Scientist: Which surface of the target does this nanobody cover?

Colleague: It covers a patch of strands and loops, plus the end of a helix, on a DUF3168 domain-containing protein from Microbacterium. All the structures and changes in binding here come from computation, not measurement.

Scientist: The target sequence is: MVGYAELRARLENDLLAEIPAGTFQFVPVQKNIDRPSKPTLMLKLSSVSRHVAAQGVLMPTFVLTVISEKTDPGQADQHLDELLDILLAPIQRLRWVAFRGADKVSFQSKYTAYDIQLEALTAIKKAE

The starting nanobody is: EVQLVESGGGLVQAGGSLRLSCVASGITIEDRLLAWYRQPPGNERDWVATIYRERTFYADSVKGRFTVSRDNAKNTLYLQMNSLEPEDTATYYCWDWNYNIWGQGTLVTVSS

Computed backbone of the complex, before any changes:
């Protein structure tokens, strides 16, 4: 059974394997960005929950933040919709991950981003 | 387009057996988390069983009597129901976790 730190790294690797090479860069969640040359991805663990239909399986929720490098609001808004189109099929190909929604948000008061809600599957260790 | 279609429901006497099928299209069921739920008349939809990869999980009320399985070649999820009781009377639904998609259901009636 994989721990949550390893699960985040596995999700990053699986996403990178499915998206067009060189289109995005992953940056640690705590790092500030300044004039990136291409779209930025950040992946954080948001919560862990149980689902009644998946008793014995924990479902960590991740937020994949997609940040457009465009600083003009109109350009960034349109660019984010294109970036979401690029990401959705790769996300849906990951059978252990489920897309649950995306919301446009402000990032560092300067950039526009999508917060993409992802649920993931991991097994709960049995008692015994 | 993802679609789930249940079949195999019907009228059965208490103590009998039924096998329900859920045929999937638009997805490959291999390794996916899929579940059976049931809705007794006038009641809420209750969880019955889940399969995820090689693991299966069951509600306490059906453990030892029901078995969930899948046939990847037929893209079909099964629920084998043995030792049926009148309390098992319900409309049975299959559910896919990834898309949050339900089938239309198949009615099982267990007579005493």
């Amino acid at each position: 059974m994989v721990g949550y730190a390893e699960l985040r790294a596995r999700l990053e690797n699986d996403l990178l394997a499915e998206i067009p090479a060189g289109t995005f860069q992953f940056v640690p969640v705590q790092k500030n960005i300044d004039r990136p040359s291409k779209p930025t991805l950040m992946l954080k663990l948001s919560s862990v929950s149980r689902h009644v239909a998946a008793q014995g399986v924990l479902m960590p929720t991740f937020v994949l933040t997609v940040i457009s490098e465009k600083t003009d609001p109109g350009q960034a808004d349109q660019h984010l919709d294109e970036l979401l189109d690029i990401l959705l099929a790769p996300i849906q190909r990951l059978r252990w991950v489920a897309f649950r929604g995306a919301d446009k948000v402000s990032f560092q008061s300067k950039y526009t981003a999508y917060d993409i809600q992802l649920e993931a599957l991991t097994a709960i260790k049995k008692a015994e | 387009e993802v679609q789930l279609v249940e079949s195999g429901g019907g009228l059965v006497q208490a103590g009998g057996s039924l096998r329900l099928s859920c045929v999937a299209s638009g997805i490959t069921i291999e390794d996916r988390l899929l579940a059976w739920y049931r809705q007794p008349p006038g009641n809420e939809r209750d969880w019955v069983a889940t399969i995820y990869r090689e693991r299966t999980f069951y509600a306490d009320s059906v453990k030892g009597r029901f078995t969930v399985s899948r046939d990847n070649a037929k893209n079909t999820l099964y629920l084998q129901m043995n030792s049926l009781e009148p309390e098992d009377t319900a409309t049975y639904y299959c559910w896919d976790w990834n898309y949050n998609i339900w089938g239309q259901g198949t009615l099982v009636t267990v007579s005493s």

Numbering runs sequentially along each chain, without an antibody scheme. What happens with N to D at position 98, in the binder's CDR3?

Colleague: N98 hydrogen-bonds to the backbone of target V97, and its own backbone bonds to target R100. The variant badly underperforms the start in silico, and cannot be placed reliably. A likely reason is that aspartate cannot donate a hydrogen bond as the amide can.

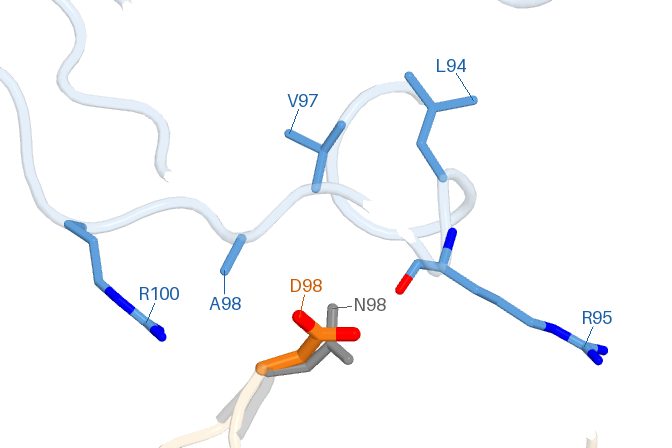
N to D at position 98, overlaid on the earlier pose, with the old side chain gray, the new one orange, and target R95, V97 and R100 in blue. These views use one predicted model apiece and draw its polar contacts as dashes; only those that persist from model to model count as bonds in the text.

Scientist: And its neighbor, W to F at position 97?

Colleague: W97 lies against target W96, V97, A98, E119, A120 and L121, and hydrogen-bonds to E119 and, through its backbone, R100. The modelled interaction gets weaker. No dependable pose emerges, but the smaller ring probably covers less, and it lacks the indole NH.

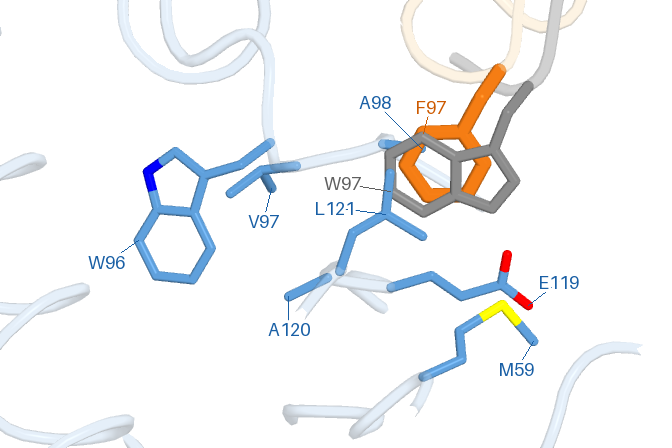
W to F at position 97, with target W96, A98, E119 and L121.

Scientist: What about R to I at position 55, in CDR2?

Colleague: R55 only grazes target G56, A123, I124 and K126. The replacement is predicted to strengthen binding, and this variant becomes the running best. I55 rests against target I124 and K125, although binder W47 loses a hydrogen bond to target A53. Either the packing or the removal of a positive charge near the target's lysines could help.

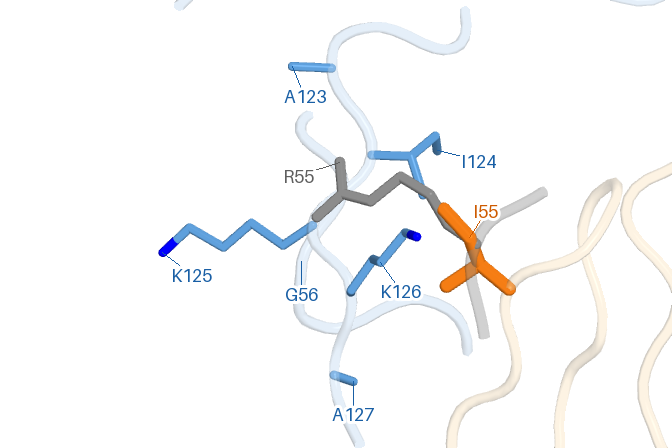
R to I at position 55, with target I124, K125 and K126.

Scientist: On that background, what does L to F at position 33 do?

Colleague: This CDR1 leucine touches only target L121. The variant outperforms the running best in silico, so F33 is carried forward. The ring keeps L121 and reaches target A53, A54, M59 and I124, suggesting that it fills a hydrophobic patch that leucine only partly covers.

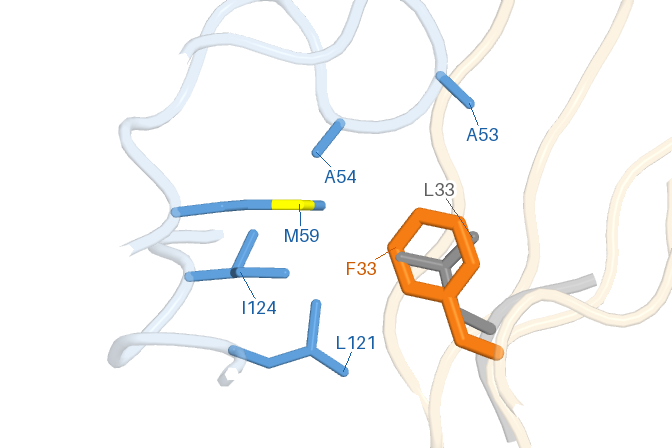
L to F at position 33, with target A53, A54, M59, L121 and I124.

Scientist: How about E to D at position 30 together with N to Q at position 98?

Colleague: E30, in CDR1, makes a backbone hydrogen bond to target R95. N98 at this stage bonds to the backbone of target R95 and V97, and through its own backbone to R100. The pair is computed to be favorable, and both join the running best. D30 keeps the same bond. Q98 bonds to the backbone of target Q92, L94 and V97, lies against R95 and A98, and retains R100. The longer amide may reach more backbone partners, but neither replacement can be credited alone.

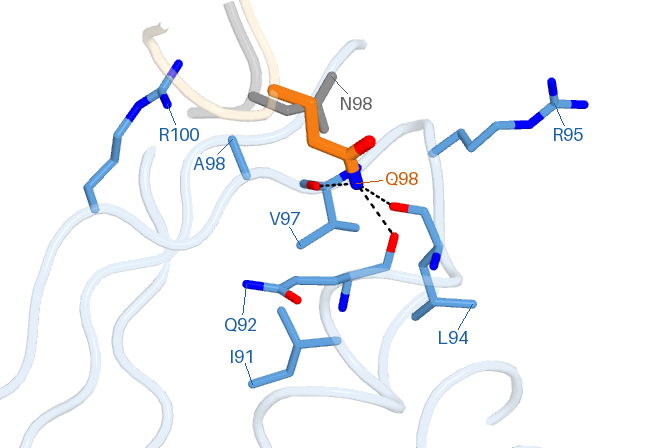
N to Q at position 98, with target Q92, L94, V97 and R100.

Scientist: What follows from N to R at position 100 of the binder?

Colleague: The asparagine, in CDR3, just brushes the target's own R100. This is predicted to weaken binding, so N100 stays. The new arginine forms a salt bridge with target E119 but also presses against target R100, where repulsion between like charges may outweigh the gain.

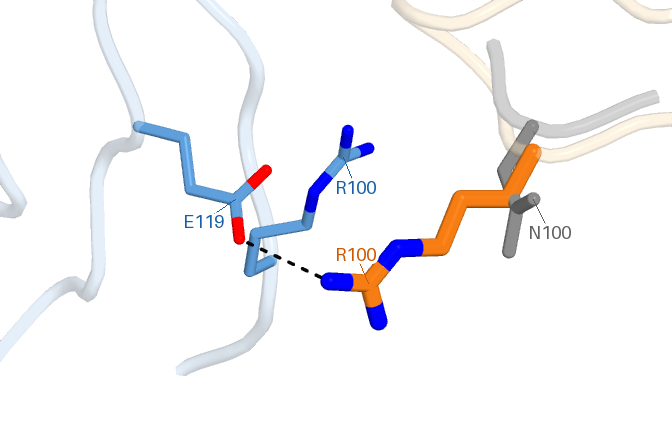
N to R at binder position 100, with target R100 and E119.

Scientist: What does W to F at position 97 do in the present running best?

Colleague: W97 has its original contacts, plus target M59. Here the modelled interaction gets much weaker. F97 still meets target M59, A98, E119 and L121 and keeps the backbone bond to R100, but loses W96, V97, A120 and the hydrogen bond to E119. Both the breadth of the indole and its NH probably matter.

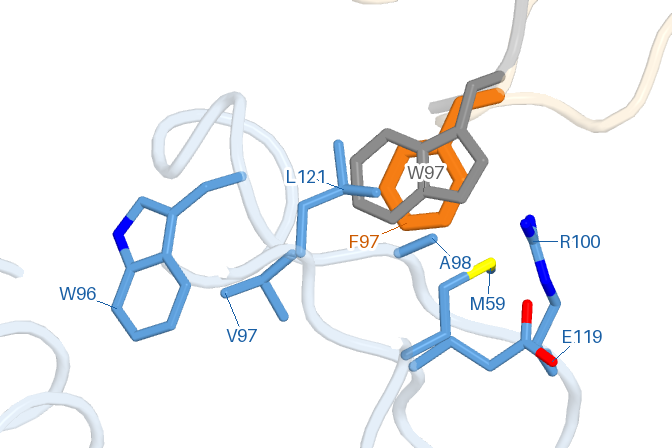
W to F at position 97, with target M59, A98, R100, E119 and L121.

Scientist: And F to L at position 57, combined with Q to E at position 98?

Colleague: F57, in CDR2, contacts target A54, Q55 and I124, while Q98 bonds to the target backbone at Q92, L94 and V97. The combination is computed to be strongly unfavorable, and its placement is uncertain. Glutamate lacks the amide's donor hydrogens, a plausible cause, though losing the ring at 57 may contribute.

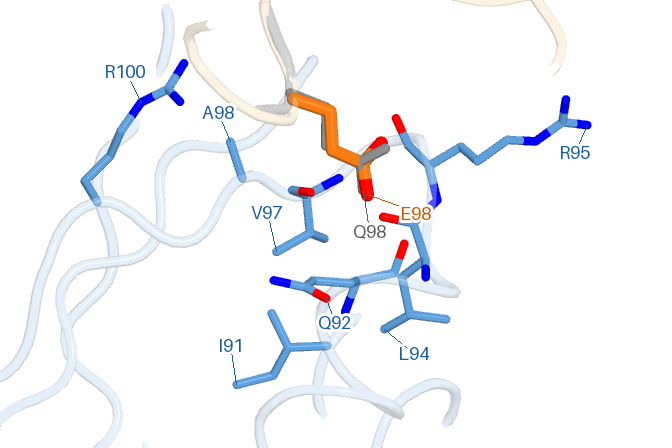
Q to E at position 98, overlaid on the earlier pose, with target Q92, L94, V97 and R100.

Scientist: What about F to V at position 33?

Colleague: F33 now spans target A53, A54, L121 and I124. Valine is predicted to weaken binding greatly. It reaches only L121, as leucine does, which supports the idea that this patch needs a large side chain.

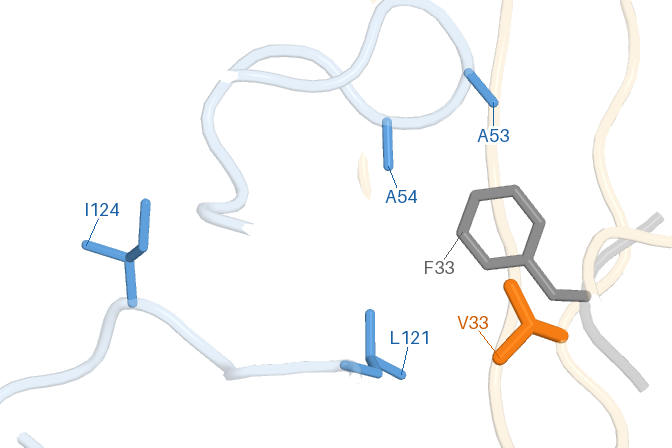
F to V at position 33, with target A53, A54, L121 and I124.

Scientist: How does F to Y at position 57 fare?

Colleague: F57 sits against target A54, Q55 and I124. The modelled interaction is essentially unchanged, and F57 stays. Tyrosine keeps Q55 and I124 and trades A54 for target A127, so there seems to be room for the hydroxyl but little use for it.

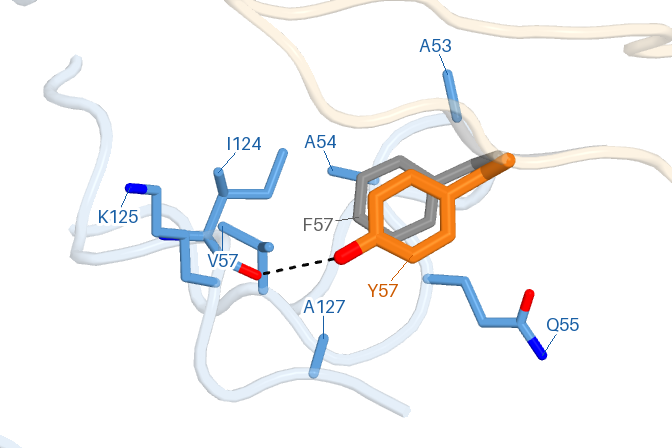
F to Y at position 57, with target A54, Q55, I124 and A127.

Scientist: And W to L at position 97?

Colleague: W97 covers the target strands around A98 and A120 and hydrogen-bonds to E119. In silico, the variant underperforms by a wide margin. Its pose is too uncertain to give contacts, but leucine, like phenylalanine, presumably offers too little surface and no side-chain donor.

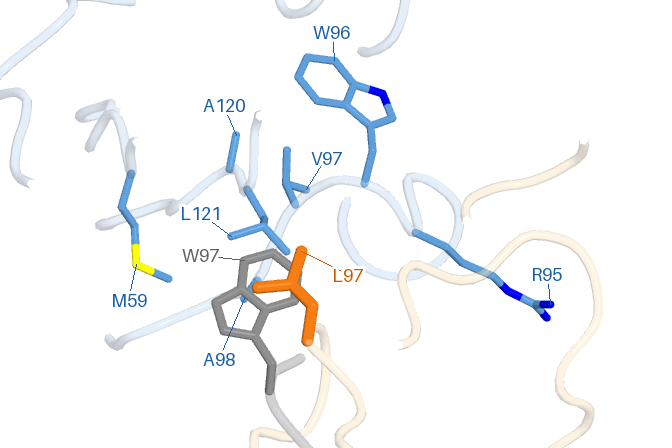
W to L at position 97, with target M59, W96, A98, A120 and L121.

Scientist: What about Y to A at position 52 with N to H at position 100?

Colleague: Binder Y52, in CDR2, leans on target L121 and I124, and N100 hardly reaches target R100. Together the replacements make the modelled interaction far weaker. A52 keeps only I124, H100 remains marginal, and binder F33 loses I124. I suspect the missing ring, though the two changes are not separated.

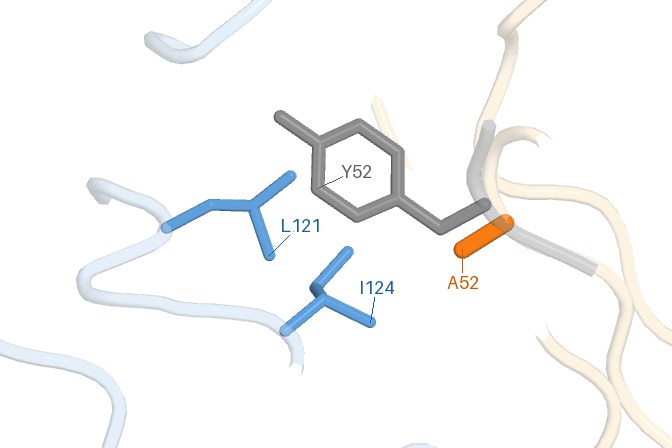
Y to A at position 52, with target L121 and I124.

Scientist: What comes of T to E at position 56?

Colleague: T56, in CDR2, makes only glancing contact with target K126. The variant performs about as well as the running best in silico and is not kept. Glutamate also just skims the lysine, with no salt bridge, so the position is probably too peripheral for the charge to count.

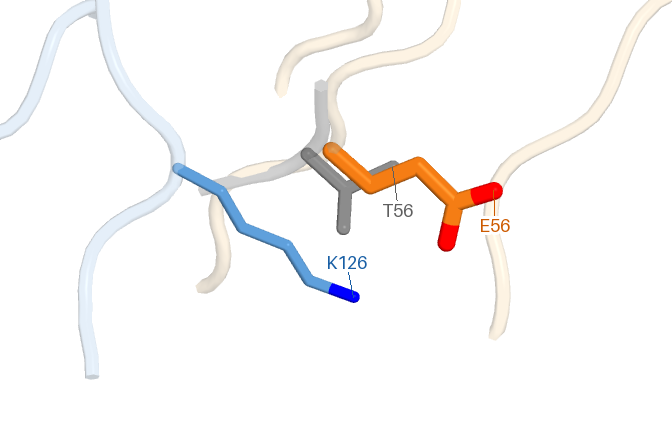
T to E at position 56, with target K126.

Scientist: And Y to M at position 52, along with Y to M at position 58?

Colleague: Y52 contacts target L121 and I124, whereas Y58, also in CDR2, scarcely meets target Q55. This pair is computed to be unfavorable. M52 only grazes L121, M58 stays marginal, and binder F33 and F57 both lose target I124. The ring at 52 may support neighboring packing, but again it is not changed alone.

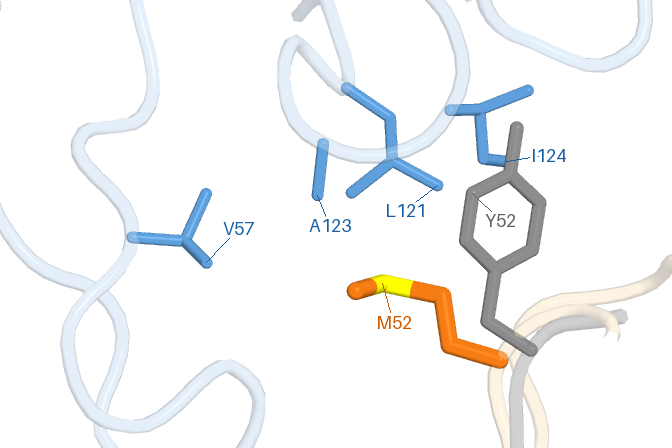
Y to M at position 52, with target V57, L121, A123 and I124.

Scientist: What does Q to P at position 98 do?

Colleague: Q98 bonds to target Q92, L94 and V97 with its side chain and to R100 with its backbone. Proline is predicted to weaken binding sharply, and no trustworthy pose results. It has neither a side-chain amide nor a backbone NH, and may also distort the loop.

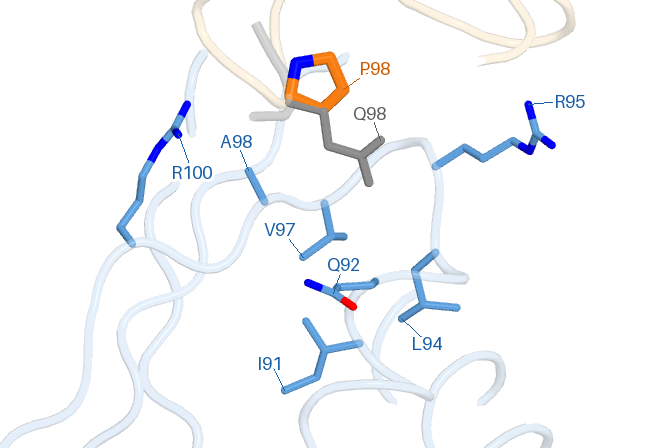
Q to P at position 98, with target Q92, L94, V97 and R100.

Scientist: How about I to T at position 55?

Colleague: In the running best, I55 lies against target K125 and K126. Predicted binding stays about level, and I55 is retained. Threonine makes no lasting target contact, which suggests that the earlier gain here owes more to removing arginine than to isoleucine's packing.

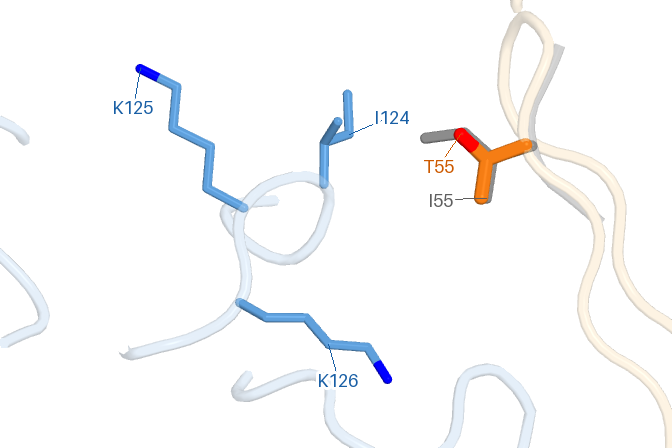
I to T at position 55, with target I124, K125 and K126.

Scientist: And Q to D at position 98?

Colleague: The glutamine links the target backbone at Q92, L94 and V97 and rests against R95 and A98. The replacement is computed to be highly unfavorable, with no reliable placement. Aspartate is shorter, charged and unable to donate, so it is probably a poor partner for backbone carbonyls.

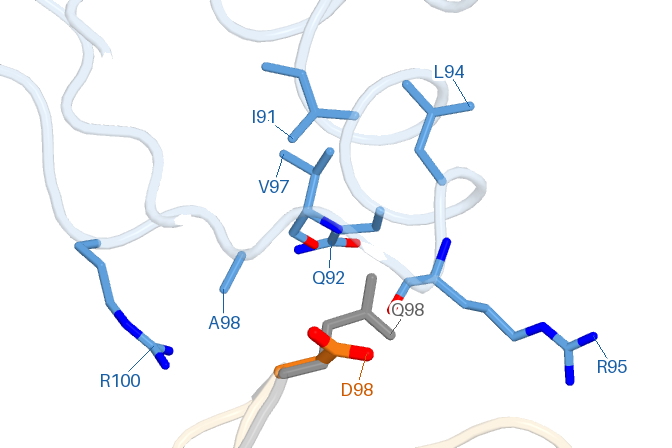
Q to D at position 98, with target Q92, L94, R95, V97 and A98.

Scientist: Which design is best overall?

Colleague: It carries E to D at position 30, L to F at position 33, R to I at position 55 and N to Q at position 98. It far outperforms the start in silico, and its interface is modelled with confidence.

Its sequence is: EVQLVESGGGLVQAGGSLRLSCVASGITIDDRFLAWYRQPPGNERDWVATIYREITFYADSVKGRFTVSRDNAKNTLYLQMNSLEPEDTATYYCWDWQYNIWGQGTLVTVSS

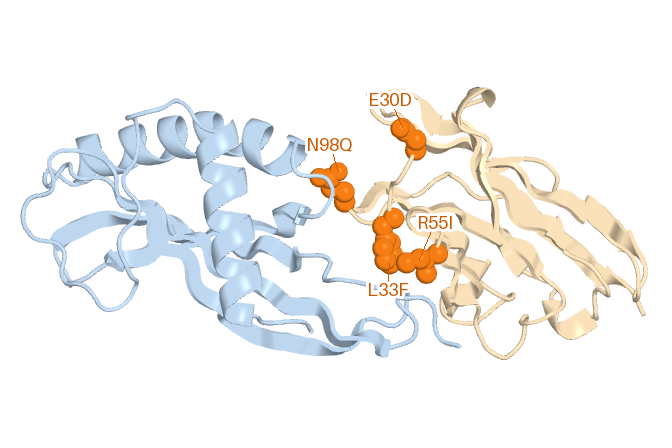
The final complex, with the target pale blue, the binder pale orange and the side chains that differ from the start as orange spheres.

Scientist: So what does this target want from a binder?

Colleague: In CDR3, the predictions favor tryptophan at 97, covering the target's strands and bonding to its E119, and a neutral amide at 98 to engage the target backbone. Glutamine is the best supported there, though its gain comes paired with D30.

They also favor aromatic rings over the hydrophobic surface formed by target A53, A54, L121 and I124. The case is clearest for binder F33. Y52 appears useful, judging from paired replacements, and position 57 accepts phenylalanine or tyrosine. The edge is more forgiving, with isoleucine or threonine at 55 and threonine or glutamate at 56.

The predictions argue against smaller side chains at binder positions 33 and 97, acids or proline at 98, and arginine at 55 or 100, where the target already carries positive charge.